An exposed phenylalanine lies amid the strands that form this site on the ATP synthase epsilon chain, with aliphatic side chains around it and charged ones toward the edge. The binder is a nanobody, numbered sequentially along its chain. All structures are predicted, and each effect comes from comparing computed interfaces, not from measurement.

Target sequence: MAELNVEIVSEERSIWSGAASAVSARTVNGEIGILPGHTPMLAVLGDGEVVVRTTDGGTVTAQAHGGFFSVDHDRVVIAATSARLGDAAAA

Starting nanobody, the first baseline: QVQLQESGGGLVQAGGSLRLSCTTSGFISSIYVLSWFRQAPGEEREFVGAIFRRSGGADYADSVKGRFTISRDNAKNTFYLQMNSLKTEDTAVYYCAALALLRGPPPRHRHYWGQGTQVTVSS

The binder bearing L99W is predicted to engage the target less tightly than the baseline does. Leu99, in CDR3, rests against the target's Phe68 and Val77. The mutant has no reliable pose, but tryptophan may be too bulky here.

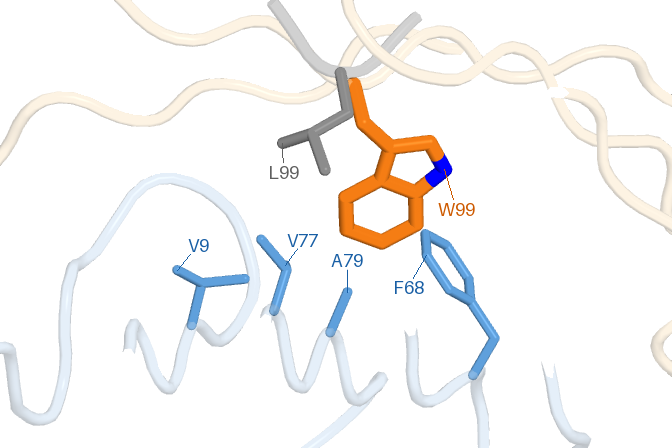
L99W is shown with the old side chain gray, the new one orange, and target residues Val9, Phe68, Val77 and Ala79 blue. These views use one predicted model apiece and draw its polar contacts as dashes; the text goes by what most predictions agree on, which may be fewer bonds.

Judged against the baseline, the A50L mutant's modelled hold is far looser. Ala50, in CDR2, sits against target Leu42. The mutant cannot be placed with confidence, perhaps because only a small side chain fits there.

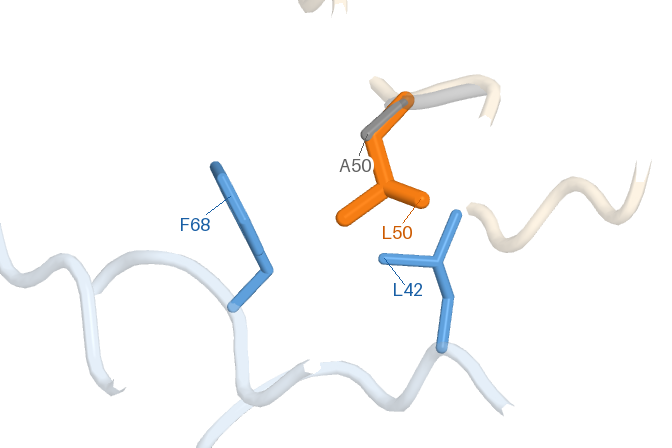
A50L is laid onto the baseline pose beside target Leu42 and Phe68.

In predicted binding, combining Y32S, A50L and F52M is a large step backward. Tyr32, in CDR1, hydrogen-bonds to the target's Ser70 and Asp72 backbone, while Phe52, in CDR2, covers target Pro40 to Leu42, Ser70 and Asp72. No dependable pose emerges, and A50L alone could account for the loss.

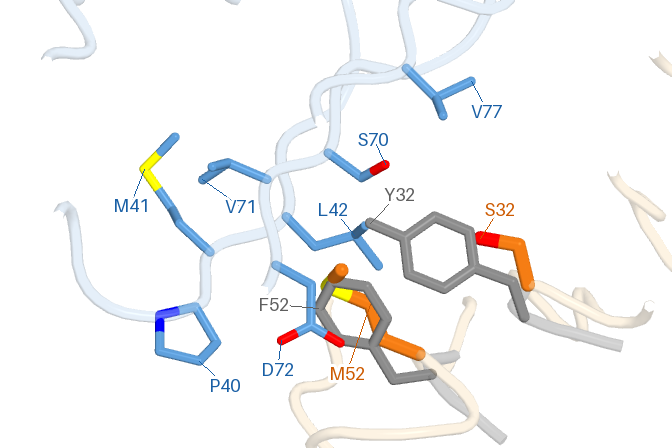
F52M and Y32S appear with target Pro40, Met41, Leu42, Ser70 and Asp72.

The binder bearing Y32F, L101R and H109L is expected to engage far less tightly than the baseline. In CDR3, Leu101 lies against target Arg75 and His109 hydrogen-bonds to target Glu7. The new contacts are uncertain, but lost hydrogen bonds and repulsion between arginines could both contribute.

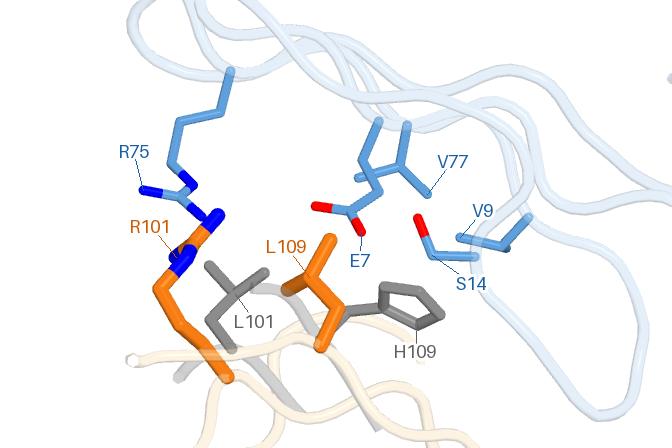
H109L and L101R are overlaid on the baseline pose near target Glu7, Val9, Ser14 and Arg75.

With Y32F alone, the computed hold is far looser than the baseline's. Phenylalanine keeps the ring but lacks the hydroxyl. Although the pose is unresolved, this suggests that the hydrogen bonds to target Ser70 and Asp72 matter.

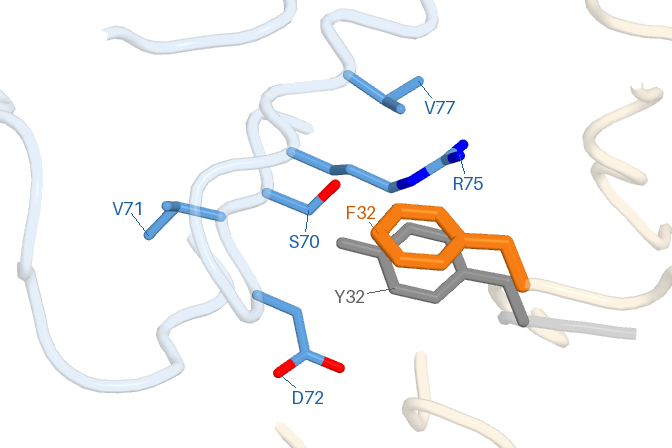
Y32F is shown with target Ser70, Asp72 and Arg75.

Pairing V33L with D59I is a large predicted setback for binding. Val33, in CDR1, touches target Leu42 and Phe68, while Asp59, in CDR2, meets Leu42 and hydrogen-bonds to the target's Val44 backbone. Without a trustworthy pose, crowding and loss of that bond remain equally plausible.

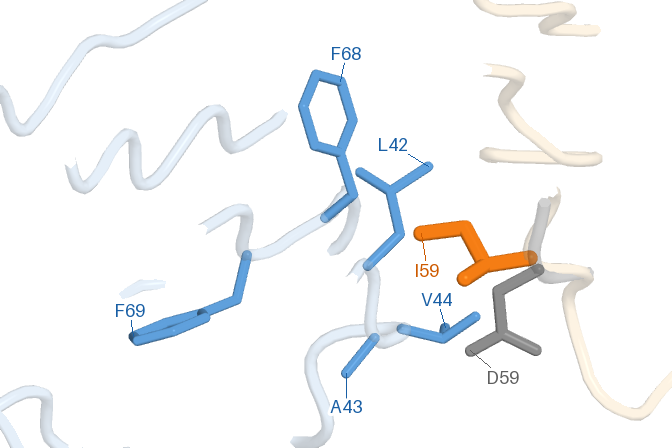
D59I is superimposed on the baseline pose by target Leu42, Ala43 and Val44.

The Y32L mutant is predicted to engage far less tightly than the baseline. Its placement is uncertain, but leucine, like phenylalanine, cannot hydrogen-bond to target Ser70. Hydrophobic bulk alone appears insufficient.

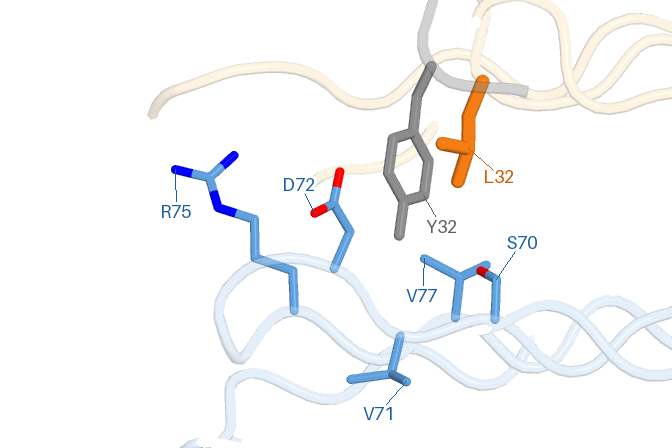
Y32L appears beside target Ser70, Val71 and Asp72.

With D59N and L102I together, the modelled hold is far looser than the baseline's. Asparagine removes the charge facing the target's Val44 backbone, while Leu102, in CDR3, has no consistent target contact. The pose is unsettled, and the two effects cannot be separated.

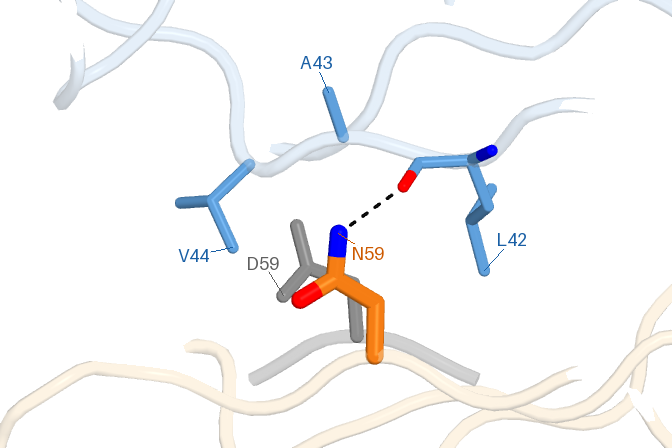
D59N is shown with target Leu42, Ala43 and Val44.

In computed binding, D59K is a large step backward. Lysine reverses the charge and cannot accept a hydrogen bond from the target's Val44 backbone. Either could matter, though no reliable pose confirms it.

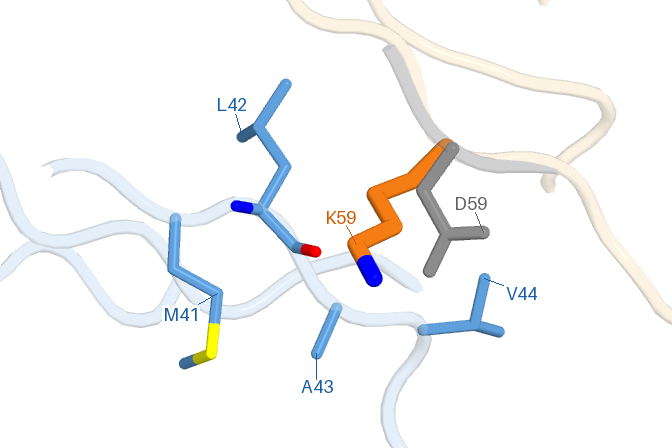
D59K is laid onto the baseline pose along target Met41 to Val44.

The binder bearing P107E is predicted to engage far more tightly than the baseline. Pro107, in CDR3, only grazes target Glu7 and Ser14, whereas glutamate forms a salt bridge with target Arg75. The loop seems to resettle: binder Arg110 pairs with target Glu12, while binder Leu101 leaves Arg75 and binder Arg108 loses its backbone bond to Glu7. The binder's Phe37 and Ala50 also reach target Gly67 and Phe68, respectively. Charge pairing and a freer backbone may both help. This mutant becomes the baseline.

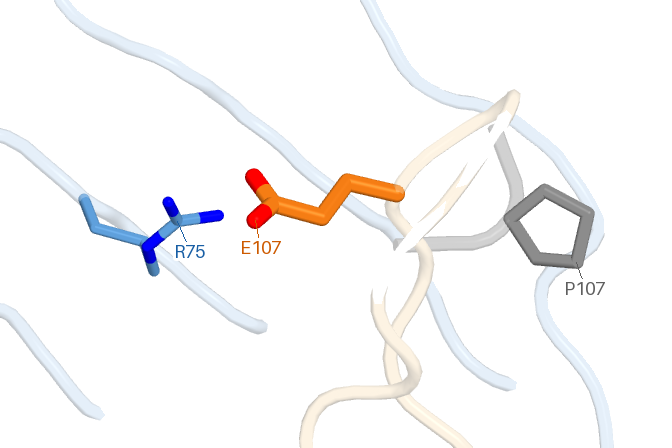
P107E is shown with target Arg75, the old binder laid onto the new pose.

Judged against this baseline, the mutant with V33L, S35V and G57R has a far looser predicted hold. Val33 contacts the target's hydrophobic patch, where Ser35 of CDR1 brushes Phe68 and Gly57 of CDR2 skims Leu42. All three replacements add bulk, so crowding is possible, but no clear pose shows it.

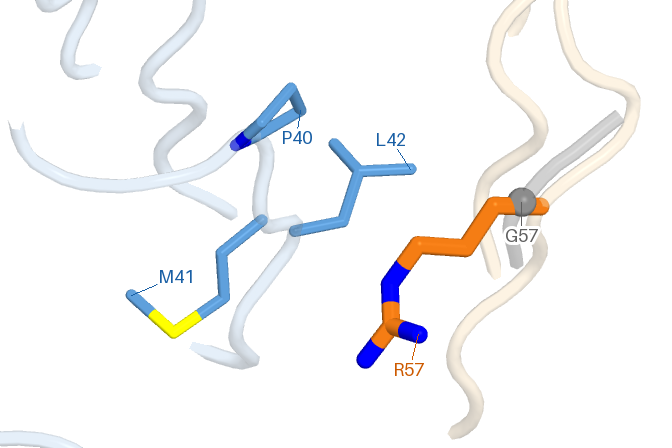
G57R is overlaid on the baseline pose near target Pro40, Met41 and Leu42.

In modelled binding, H109Y with R110S is a step backward. Tyr109 keeps histidine's packing and its backbone bond to target Glu7, but loses the side-chain hydrogen bond. Ser110 gives up the salt bridge to target Glu12. The bridge from binder Glu107 to target Arg75 also goes, as do contacts from binder His111 and Trp113 to the target's Glu11–Glu12 loop, suggesting an interdependent polar network.

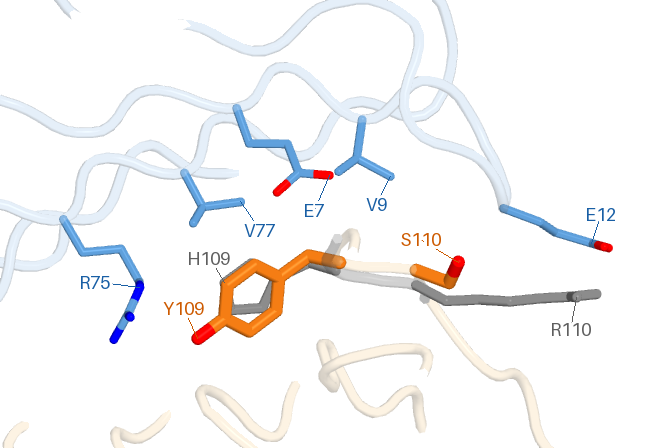
H109Y and R110S appear with target Glu7, Glu12, Arg75 and Val77.

The binder bearing D59F, H109Y and H111K is expected to engage far less tightly than the baseline. Asp59, His109 and His111 (in CDR3) ordinarily meet target Leu42, Glu7 and Glu12, respectively. With all three changed and no credible pose, the cause cannot be assigned.

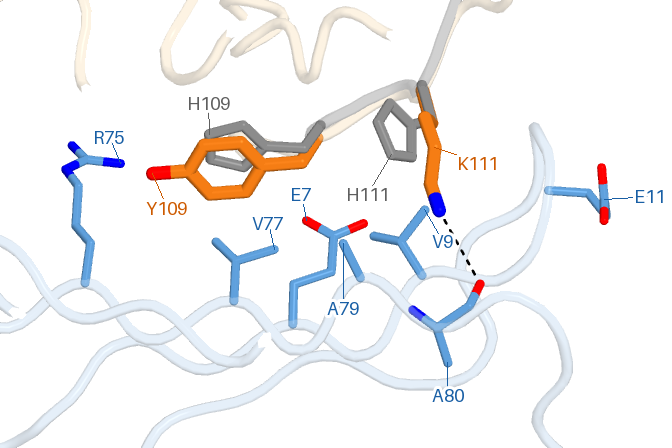
H109Y and H111K are shown near target Glu7, Val9, Glu11 and Arg75.

With D59L, H109L and H111G, the computed hold is far looser than the baseline's. The same positions lose their polar groups, and glycine leaves no side chain to lie against target Glu12 and Phe68. These are plausible costs, though the mutant's contacts are unknown.

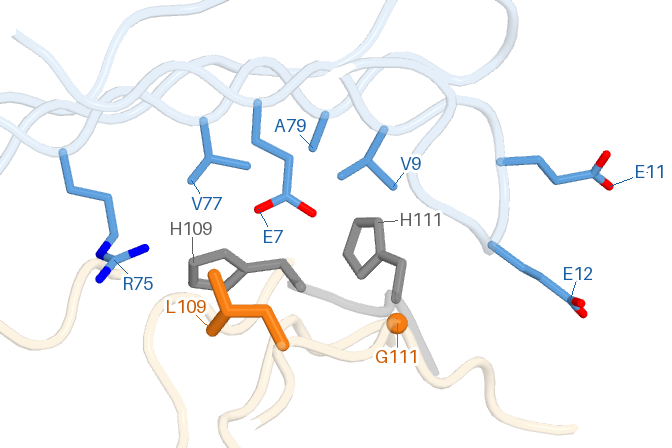
H109L and H111G are laid onto the baseline pose by target Glu7, Glu11, Glu12 and Val77.

Combining Y32F, L99Q and H109L sets predicted binding far back. The mutant lacks a convincing pose. It repeats the costly hydroxyl removal, drops the histidine that bonds to target Glu7, and puts an amide where leucine meets target Phe68 and Val77.

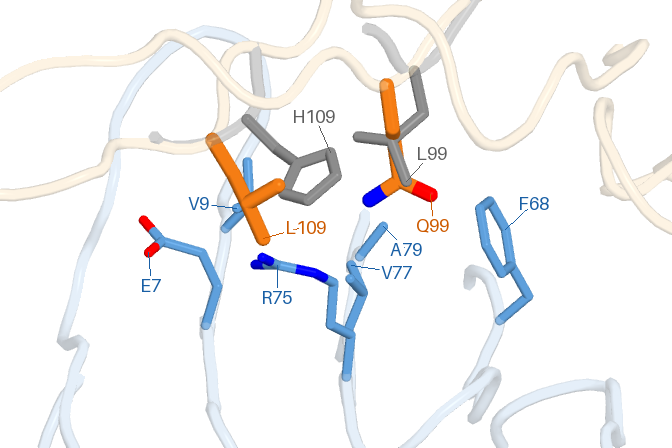
H109L and L99Q appear with target Glu7, Phe68 and Val77.

The binder bearing F52M and G57I is predicted to engage more tightly than the baseline. Phe52 spans target Pro40, Met41, Leu42 and Ser70, whereas Met52 meets Leu42 and Asp72, and Ile57 takes over Pro40. Binder Asp59 regains its bond to the target's Val44 backbone, though some packing elsewhere is lost, including binder Leu99 against target Val77. Two nonpolar side chains may fit this edge better than one ring, but neither is tested alone. Both enter the baseline.

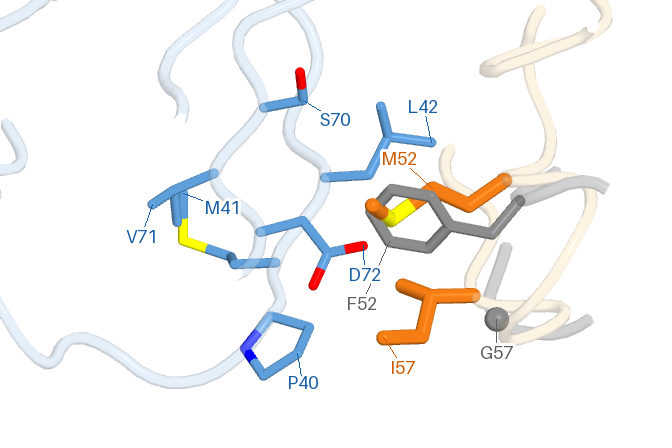
F52M and G57I are shown with target Pro40, Met41, Leu42 and Asp72.

Judged against that baseline, the mutant with V33I, E107P and H111M has a firmer modelled hold. Ile33 keeps valine's contact with target Phe68, and Pro107 trades the Arg75 salt bridge for contact with target Ser14. Where His111 engages target Glu11 in this baseline, Met111 lies against Glu12 and Phe68 and bonds to Glu12 backbone to backbone. Binder Leu99 recovers target Val77, and framework Arg45 reaches target Thr81. Better packing may outweigh the lost bridge, although no single replacement can be credited. All three are kept.

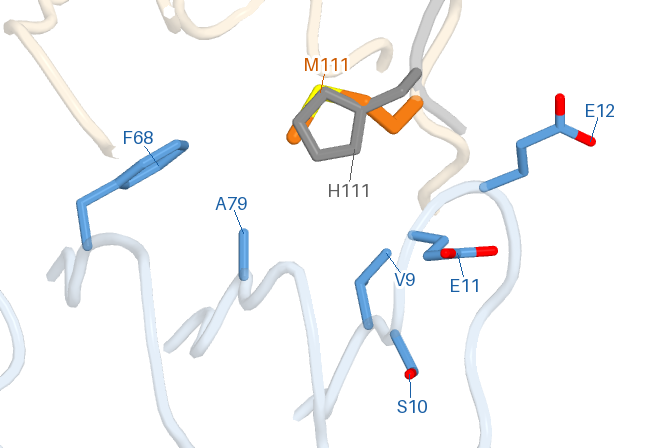
H111M appears with target Val9, Glu11, Glu12 and Phe68.

This last mutant ranks best overall and is predicted to bind far better than the start, with a confidently modelled interface. Its net replacements are V33I, F52M, G57I and H111M.

Final sequence: QVQLQESGGGLVQAGGSLRLSCTTSGFISSIYILSWFRQAPGEEREFVGAIMRRSGIADYADSVKGRFTISRDNAKNTFYLQMNSLKTEDTAVYYCAALALLRGPPPRHRMYWGQGTQVTVSS

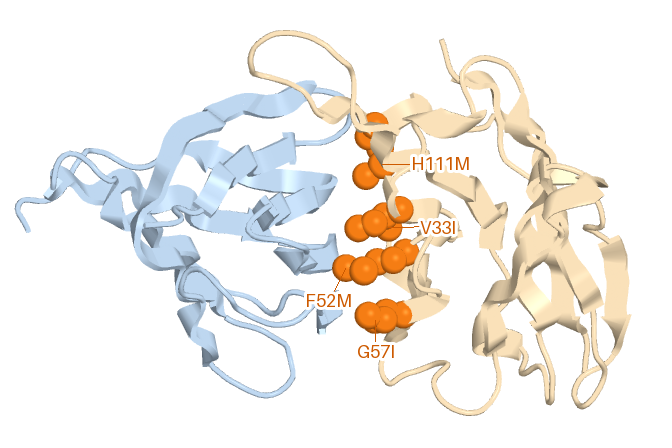
The final complex shows the target in pale blue and the binder in pale orange, with side chains that differ from the start as orange spheres.

The predictions favor a binder that covers target Phe68 with closely fitted nonpolar side chains: Ile33, framework Phe47, a small Ala50, Leu99 and Met111. They also favor Met52 and Ile57 together along the target's Pro40–Leu42 edge. Around this core, the preferred polar residues are Tyr32, with its hydroxyl toward target Ser70, Asp59 beside target Val44, and His109 bonded to target Glu7, although His109 is only ever replaced alongside other residues. Glutamate at binder position 107 can pair usefully with target Arg75, but the best design does without it. The clearest changes to avoid are extra bulk at binder positions 50 and 99, a purely hydrophobic side chain at 32, and lysine at 59.